# Tuning a nanobody against corrinoid adenosyltransferase

The starting design was a nanobody (VHH) placed against a corrinoid adenosyltransferase from Verrucomicrobiota, with all three CDR loops and part of its framework in contact.

Target sequence: MSISTRRGDEGMTDLMFGRRVPKTHPRMATLGAVDELNAALGVVRAGEVPEELREWVDGVQSRLVGLMGVIATHEEDHAKYQEKGYQGITGEDVSWLDDLVQELEQERRNRFRGWSRPGKAGALSGVQLDVARTIGRRAELCSWSVEDEALSVARQFLNRLSDVLWLLAREGEKQG

Starting nanobody: EVQLVESGGGLVQAGGSLRLSCVASGISVENAFLAWYRQPPGNERDWVATILGGSTAVADSVKGRFTVSRDNAKNTLYLQMNSLEPEDTATYYCWDLLREIWGQGTLVTVSS

The predicted pose of the binder on its target:
């Protein structure tokens, strides 16, 4: 005797490996915010920006893929995630952000000298990167609603990304 | 709008092979979070395979027989199914996790 259950009970979705959770699960909200961040970065990359800035933005986006994979993995499934060899997010990715901060501050001399007026030459990409920065901050906040220690590096990455996006926005303002 | 369209299903004898395709529009498969699922007749959907970034995984029940891959230029996800068994009979679906979108499915029937 079996009780027929509906496929994909209304209000349910899947995480990695077919793990079913409610659509309201905190991981889903966090994934949605990161997806929005990635889309905002895509807008910057699609514009007329210097190749170097495009490459830095692309580097962030590529790392967001592994970050989303970790967030999409239920805490009971992390061993399986590692066993299957999926790209994740690691301290090396956080270090990559740290290196970029150092380059943008030291070699590019990005110094905040007060708020730049909207509309200056090159200001569009800078404003778009500031929008992406605010979305990233919300994504980080959402990530704290997930009680999973495996997300500690993902949260570090999102937190550090705020500084990087601020600096990239200043770089975009210079590129005109 | 995002759409996923599966194709390549059909009738095949046990031991045979099929390659399923899932053509995406409205998203790029290169950065998408895509999976293959299957629904045997009268049963619930089961996870079959996932591709994320450069990494792939398949369910234990199909390990060594099924391979998932993608072609970014054609914006297409593939499922190569070898050594098919009657138990592989199912409707196969492509799934986008982030957008919560299913394709319409493609039927695979494996006869003994």
């Amino acid at each position: 005797m079996s009780i027929s259950t509906r496929r994909g009970d209304e209000g349910m979705t899947d995480l990695m490996f077919g793990r079913r959770v409610p659509k309201t699960h905190p991981r889903m909200a966090t994934l949605g915010a990161v997806d929005e961040l990635n889309a905002a970065l895509g807008v910057v990359r699609a514009g007329e920006v210097p190749e170097e800035l495009r490459e830095w933005v692309d580097g962030v986006q590529s790392r967001l893929v592994g970050l989303m994979g970790v967030i999409a993995t239920h805490e009971e499934d992390h061993a399986k995630y590692q066993e299957k060899g999926y790209q994740g997010i690691t301290g090396e990715d956080v270090s990559w952000l740290d290196d970029l901060v150092q380059e943008l501050e030291q070699e590019r001399r990005n110094r905040f000298r007060g708020w730049s007026r909207p509309g200056k030459a090159g200001a569009l990409s800078g404003v778009q990167l500031d929008v992406a920065r605010t979305i990233g901050r919300r994504a980080e906040l959402c990530s704290w609603s997930v009680e999973d220690e495996a997300l500690s590096v993902a949260r570090q990455f999102l937190n550090r990304l705020s500084d990087v996006l601020w600096l990239l926005a200043r770089e975009g303002e210079k590129q005109g | 709008e995002v759409q996923l369209v599966e194709s390549g299903g059909g009738l095949v004898q046990a031991g045979g092979s099929l390659r399923l395709s899932c053509v995406a529009s409205g998203i790029s498969v290169e950065n998408a979070f895509l999976a293959w699922y299957r629904q045997p007749p009268g049963n619930e959907r089961d996870w079959v395979a996932t591709i994320l970034g450069g990494s792939t995984a398949v369910a234990d029940s199909v390990k060594g027989r099924f391979t998932v891959s993608r072609d970014n230029a054609k914006n297409t996800l593939y499922l190569q199914m070898n050594s098919l068994e009657p138990e592989d009979t199912a409707t196969y679906y492509c799934w986008d996790l982030l957008r919560e979108i299913w394709g319409q499915g493609t039927l695979v029937t494996v006869s003994s």

Numbering runs sequentially along each chain, not by an antibody scheme. The nanobody's CDR1 and CDR2 lay against a largely nonpolar surface that included target V65, M68, A72 and Y86. In CDR3, R99 and E100 formed salt bridges with target D35 and K23, while framework Y37 and W47 rested on the target stretch from D14 to G18.

All structures and outcomes here come from computational predictions of the interface, not from measurements. Each trial mutated the incumbent, the best design so far, and was compared with it.

## 1. L52D

In CDR2, L52 sat against target V65, Y81 and Y86. Replacing it with aspartate reduced predicted binding, and leucine stayed. D52 touched target M16 and Y86, nonpolar neighbours that probably could not repay the cost of stripping water from a carboxylate.

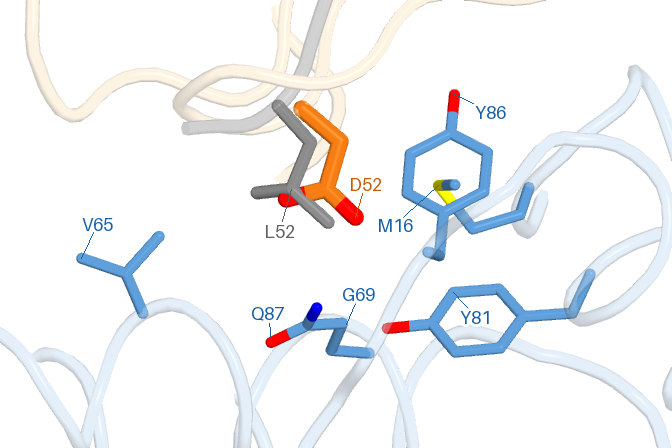
L52D near target M16, V65, Y81 and Y86, with the old side chain gray, the new one orange and target residues blue. These views use one predicted model apiece and draw its polar contacts as dashes; the text counts only contacts that most of the models share.

## 2. F33V+R99Y

F33 in CDR1 covered target M68, G69 and A72, and R99 paired with target D35. Predicted binding fell, so neither mutation was kept. V33 only grazed target M16, while Y99 offered D35 a hydrogen bond in place of a salt bridge. Lost packing, lost charge pairing or both could be responsible.

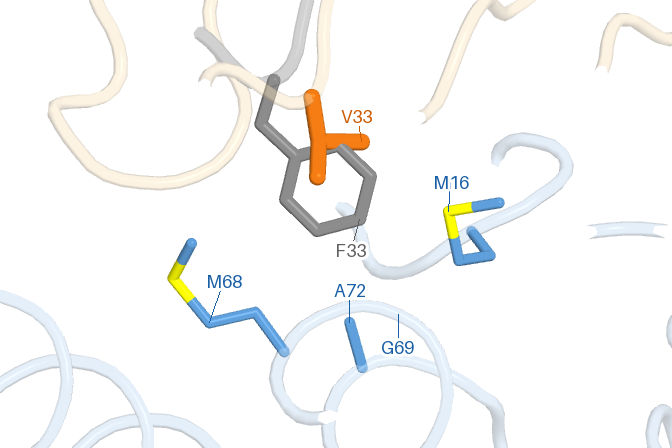
F33V beside target M16, M68, G69 and A72.

## 3. S55G+V58G

In CDR2, S55 hydrogen-bonded to the backbone of target G85 and Q87 and touched Y86, while the backbone of V58 bonded to target K84. Predicted binding was essentially unchanged, and the incumbent stood. G55 merely brushed the target and G58 had no stable contact, suggesting that the original bonds contributed little overall.

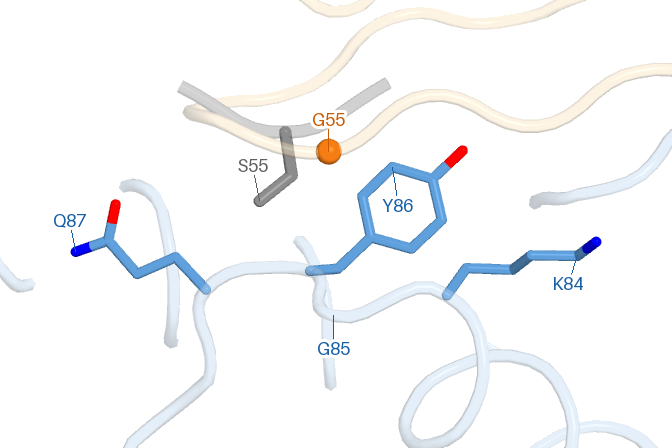
S55G with target K84, G85, Y86 and Q87.

## 4. N31G

N31 in CDR1 only just reached target V65. Glycine left predicted binding about the same and was not adopted. G31 made no lasting contact, but the asparagine apparently had little to lose.

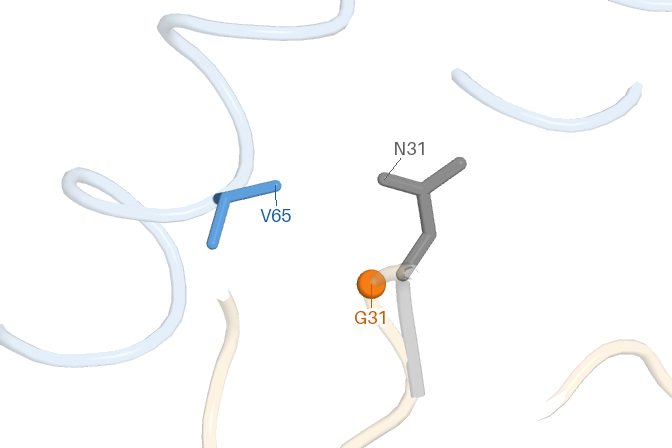
N31G next to target V65.

## 5. F33G

This mutation removed the CDR1 ring lying across target M68, G69 and A72. The result was reduced predicted binding, so F33 remained. Glycine held no contact with the target. With no accompanying mutation, this points to the value of a large nonpolar side chain here, although glycine's flexibility may also have mattered.

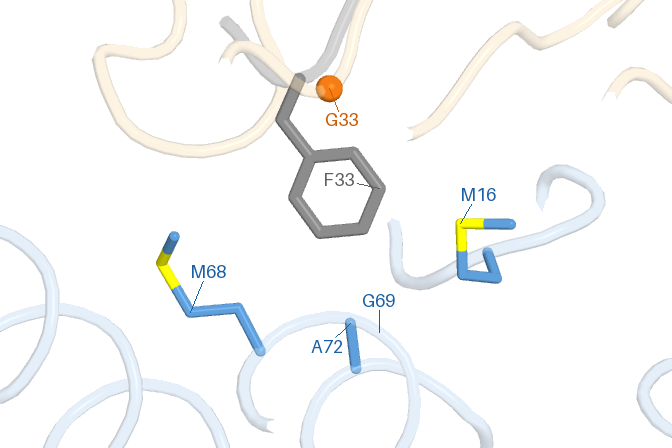
F33G near target M16, M68, G69 and A72.

## 6. L52P+L98Y

L52 touched target V65, Y81 and Y86, and L98 in CDR3 nestled among target L31, D35 and M68. Predicted binding dropped sharply, and the pair was discarded. The complex could not be modelled reliably, so there were no new contacts to interpret. Proline may have distorted CDR2, or tyrosine may have crowded its site.

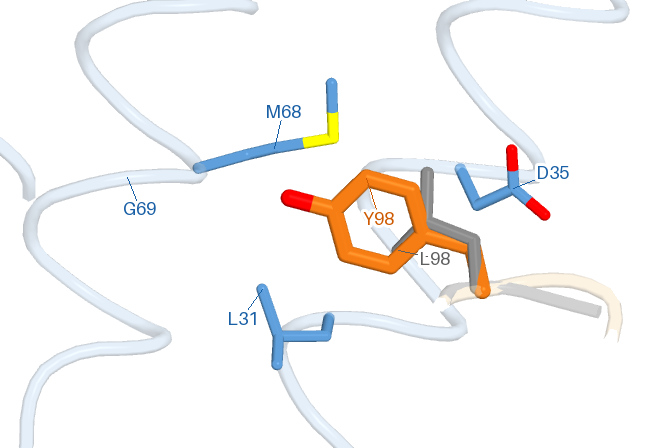
L98Y with target L31, D35, M68 and G69.

## 7. N31F+T56I

Both original residues made only glancing contacts, N31 with target V65 and T56, in CDR2, with target K84 and Y86. Together the mutations improved predicted binding, giving a new incumbent.

F31 lay on target Q61 and V65, and the backbone of I56 hydrogen-bonded to target Y86. The nanobody also shifted. F33 gained target L15 and L31 but left G69, Y37 reached target R7, and L52 and A57 lost their packing with target V65 and Y86, respectively. An aromatic ring covering the helix plausibly helped, but its effect cannot be separated from that of T56I or the shift.

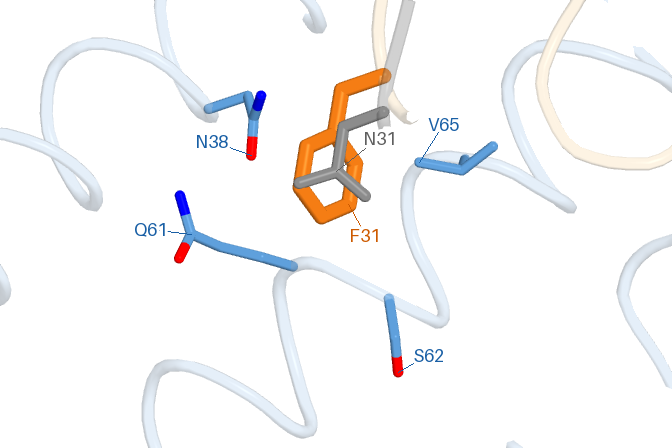
N31F beside target N38, Q61, S62 and V65.

## 8. L97K

In the new incumbent, L97 in CDR3 rested against target D14. Lysine made no appreciable difference to predicted binding and was not retained. K97 kept that contact and added a salt bridge to D14, while F33 picked up target M16. The cost of desolvating the charges may have cancelled their attraction.

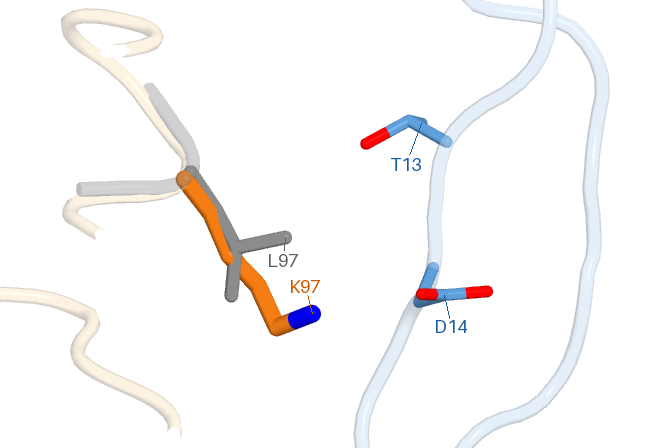
L97K near target T13 and D14.

## 9. S55M

S55 now hydrogen-bonded to target Y81 and leaned on Y86. With methionine, predicted binding improved, and the mutation was carried forward. M55 reached target M16, G69, Y81 and Y86, and F33 also gained contact with M16. A long, flexible, nonpolar side chain probably filled this hydrophobic space as serine or glycine could not.

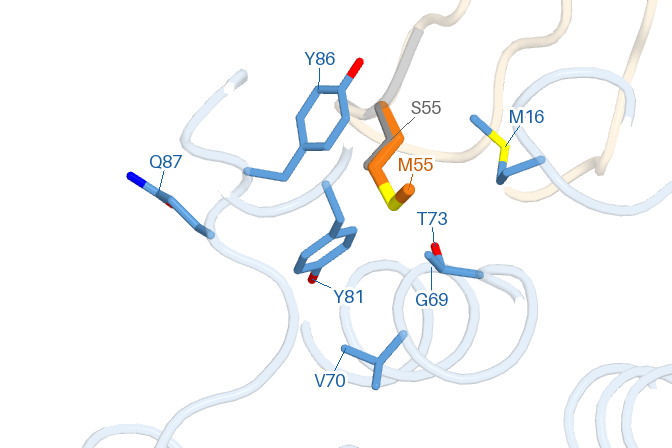
S55M among target M16, G69, Y81 and Y86.

## 10. L97I

By this stage, L97 only skimmed target T13, D14 and M28. Its isomer isoleucine improved predicted binding and joined the incumbent. I97 settled against target D14, and the nanobody's W95 gained packing with target T13 and D14. Branching closer to the backbone may have seated this part of CDR3 more snugly on the target strand.

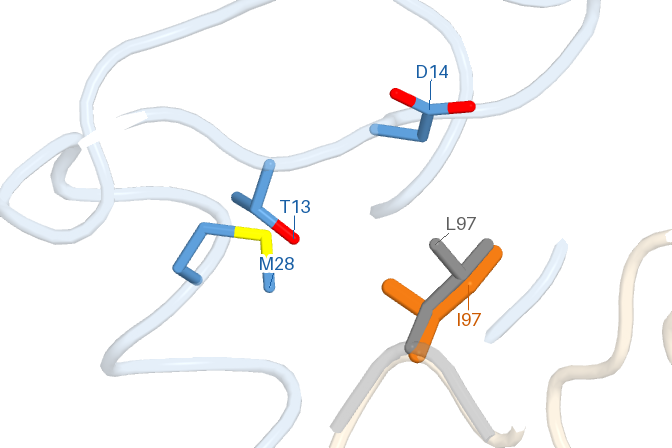
L97I with target T13, D14 and M28.

## 11. G54R+I97L

G54 in CDR2 lightly touched target Y86, while I97 pressed on target D14. Predicted binding was reduced, leaving the incumbent in place. R54 still only grazed Y86, L97 sat loosely again, and both W95 and Y37 lost packing against the target strand. Undoing the previous gain is a likely cause, though arginine may have contributed.

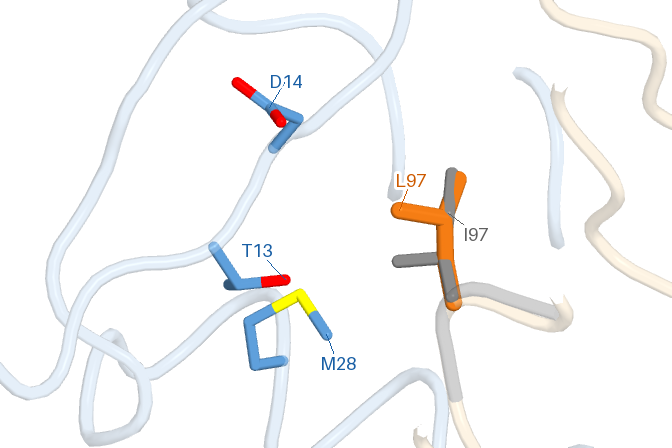
I97L beside target T13, D14 and M28.

## 12. E100D

E100 in CDR3 lay along target K23 and formed a salt bridge with it. Predicted binding held steady with the shorter acid, and glutamate stayed. D100 preserved the bridge without the packing, and F31 lost target Q61. The reach of this side chain seemed to matter little while the charges still paired.

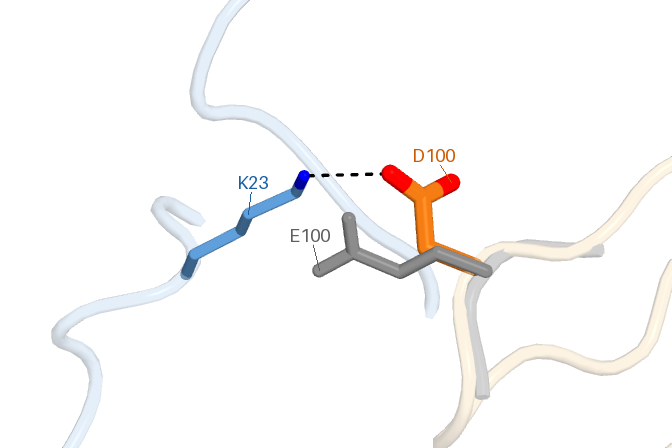
E100D next to target K23.

## 13. F31Y+I56F

F31 contacted target N38, Q61 and V65, and I56 bonded through its backbone to target Y86. The pair left predicted binding roughly unchanged and was not kept. Y31 packed against V65 alone, while F56 maintained the backbone bond. An aromatic ring on V65 may suffice, although opposing effects of the two mutations cannot be excluded.

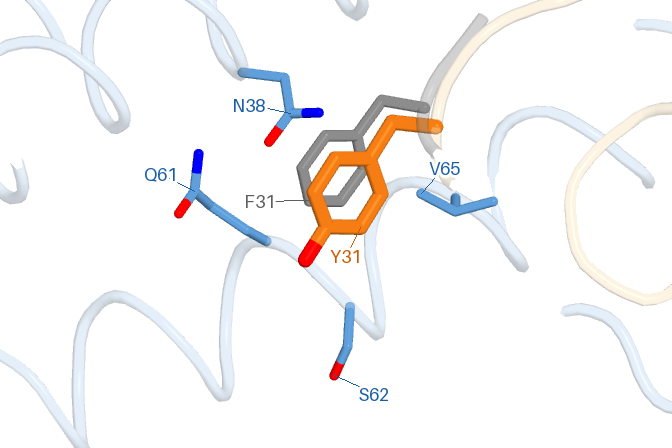
F31Y near target N38, Q61, S62 and V65.

## 14. L52I

L52 now lay against target M68 and G69. There was no clear change in predicted binding with isoleucine, so leucine remained. I52 retained only the M68 contact, suggesting some freedom of shape for a nonpolar residue of this size.

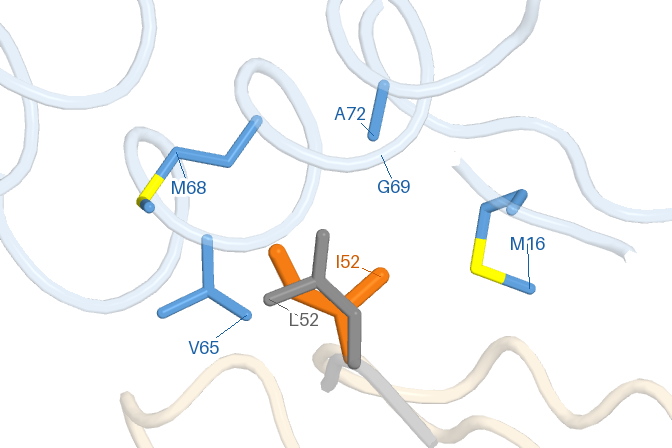
L52I among target M16, V65, M68, G69 and A72.

## 15. A57P

A57 in CDR2 touched target F17. Proline gave much the same predicted binding, and the incumbent was retained. P57 added target M16 and Y86, while L52 exchanged target G69 for M16 and V65. The contacts do not explain why this extra packing brought no gain.

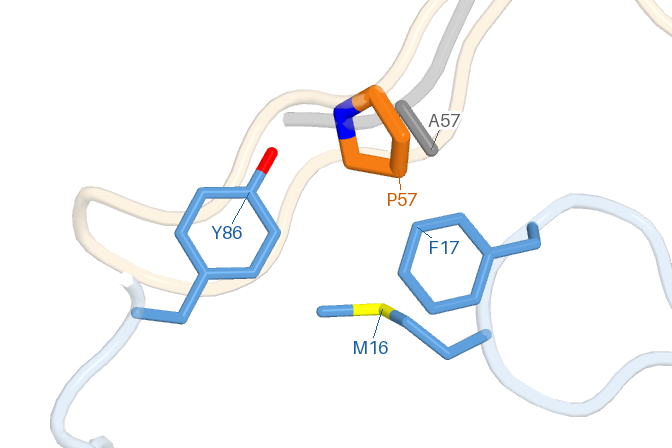
A57P with target M16, F17 and Y86.

## 16. L52D

Aspartate was tried again, now replacing a leucine that sat on target M68 and G69. Predicted binding was greatly reduced, and L52 stayed. D52 hydrogen-bonded to the backbone of G69, but F33 lost target L31, and Y37 and I97 lost packing with target D14. Burying a charge probably cost more than the bond returned and unsettled the wider interface.

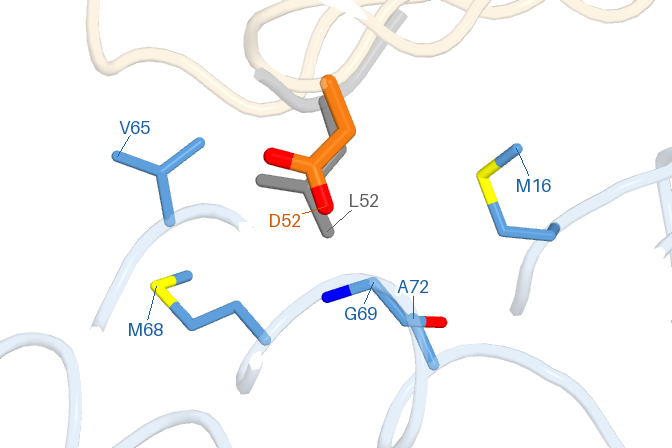
L52D beside target M16, V65, M68, G69 and A72.

## 17. I56F

I56, whose backbone bonded to target Y86, was this time mutated alone. Predicted binding stayed about level, and isoleucine was kept. F56 made the same bond, which likely explains the tolerance, since it needs no particular side chain. Elsewhere, F31 lost target Q61, and framework K63 no longer lay near the like-charged target K84.

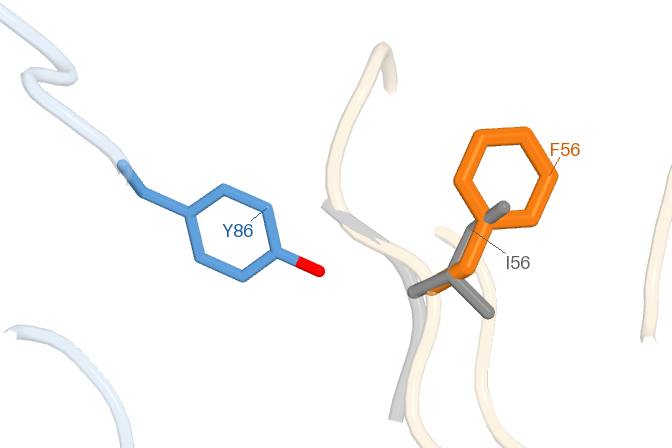
I56F next to target Y86.

## 18. I97N

I97 rested on target D14, as did the nearby W95. Asparagine reduced predicted binding and was dropped. N97 hydrogen-bonded to the backbone of D14, but W95 lost its packing with target T13 and D14. As the comparison with leucine suggested, isoleucine's value may lie in helping to position the tryptophan.

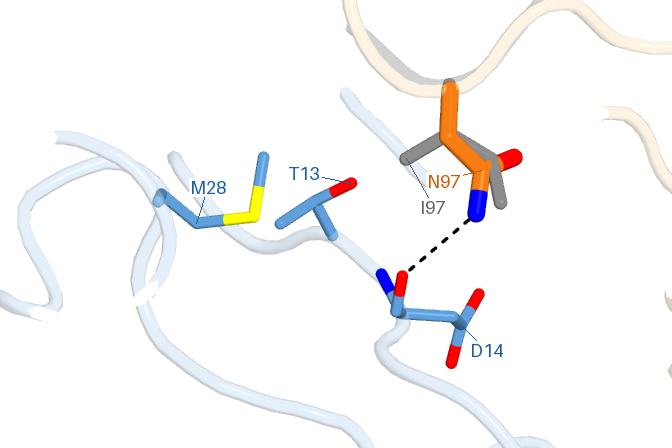
I97N near target T13, D14 and M28.

## The final design and what this target wants

The best design carried N31F+S55M+T56I+L97I. Its predicted binding was greatly improved over the start, and its interface was modelled with confidence.

Final nanobody: EVQLVESGGGLVQAGGSLRLSCVASGISVEFAFLAWYRQPPGNERDWVATILGGMIAVADSVKGRFTVSRDNAKNTLYLQMNSLEPEDTATYYCWDILREIWGQGTLVTVSS

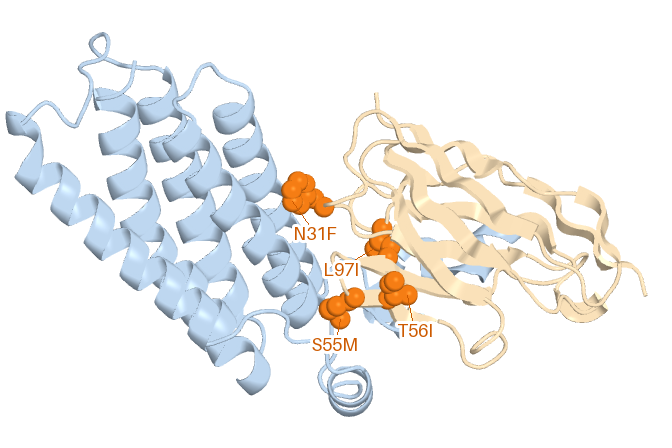
The final complex, with the target pale blue, the nanobody pale orange and the side chains that differ from the start as orange spheres.

The predictions favor a nonpolar core over the target surface around M16, M68, G69, A72 and Y86. On the nanobody, that means a large ring at 33, leucine or isoleucine at 52, and the reach of methionine at 55. An aromatic residue at 31 appears to suit target V65, though its benefit was never separated from T56I. Against target T13 and D14, the predictions prefer isoleucine at 97, working alongside W95.

Around this core, the design kept the packing of Y37, W47 and L98 and the salt bridges from R99 and E100 to target D35 and K23. Either acid served at 100, and 56 and 57 tolerated substitution.

The predictions argue against aspartate at 52, stripping the ring from 33, asparagine or a return to leucine at 97, and the combination L52P+L98Y. On this surface, they generally rewarded well-fitted nonpolar side chains more than a new side-chain hydrogen bond or salt bridge.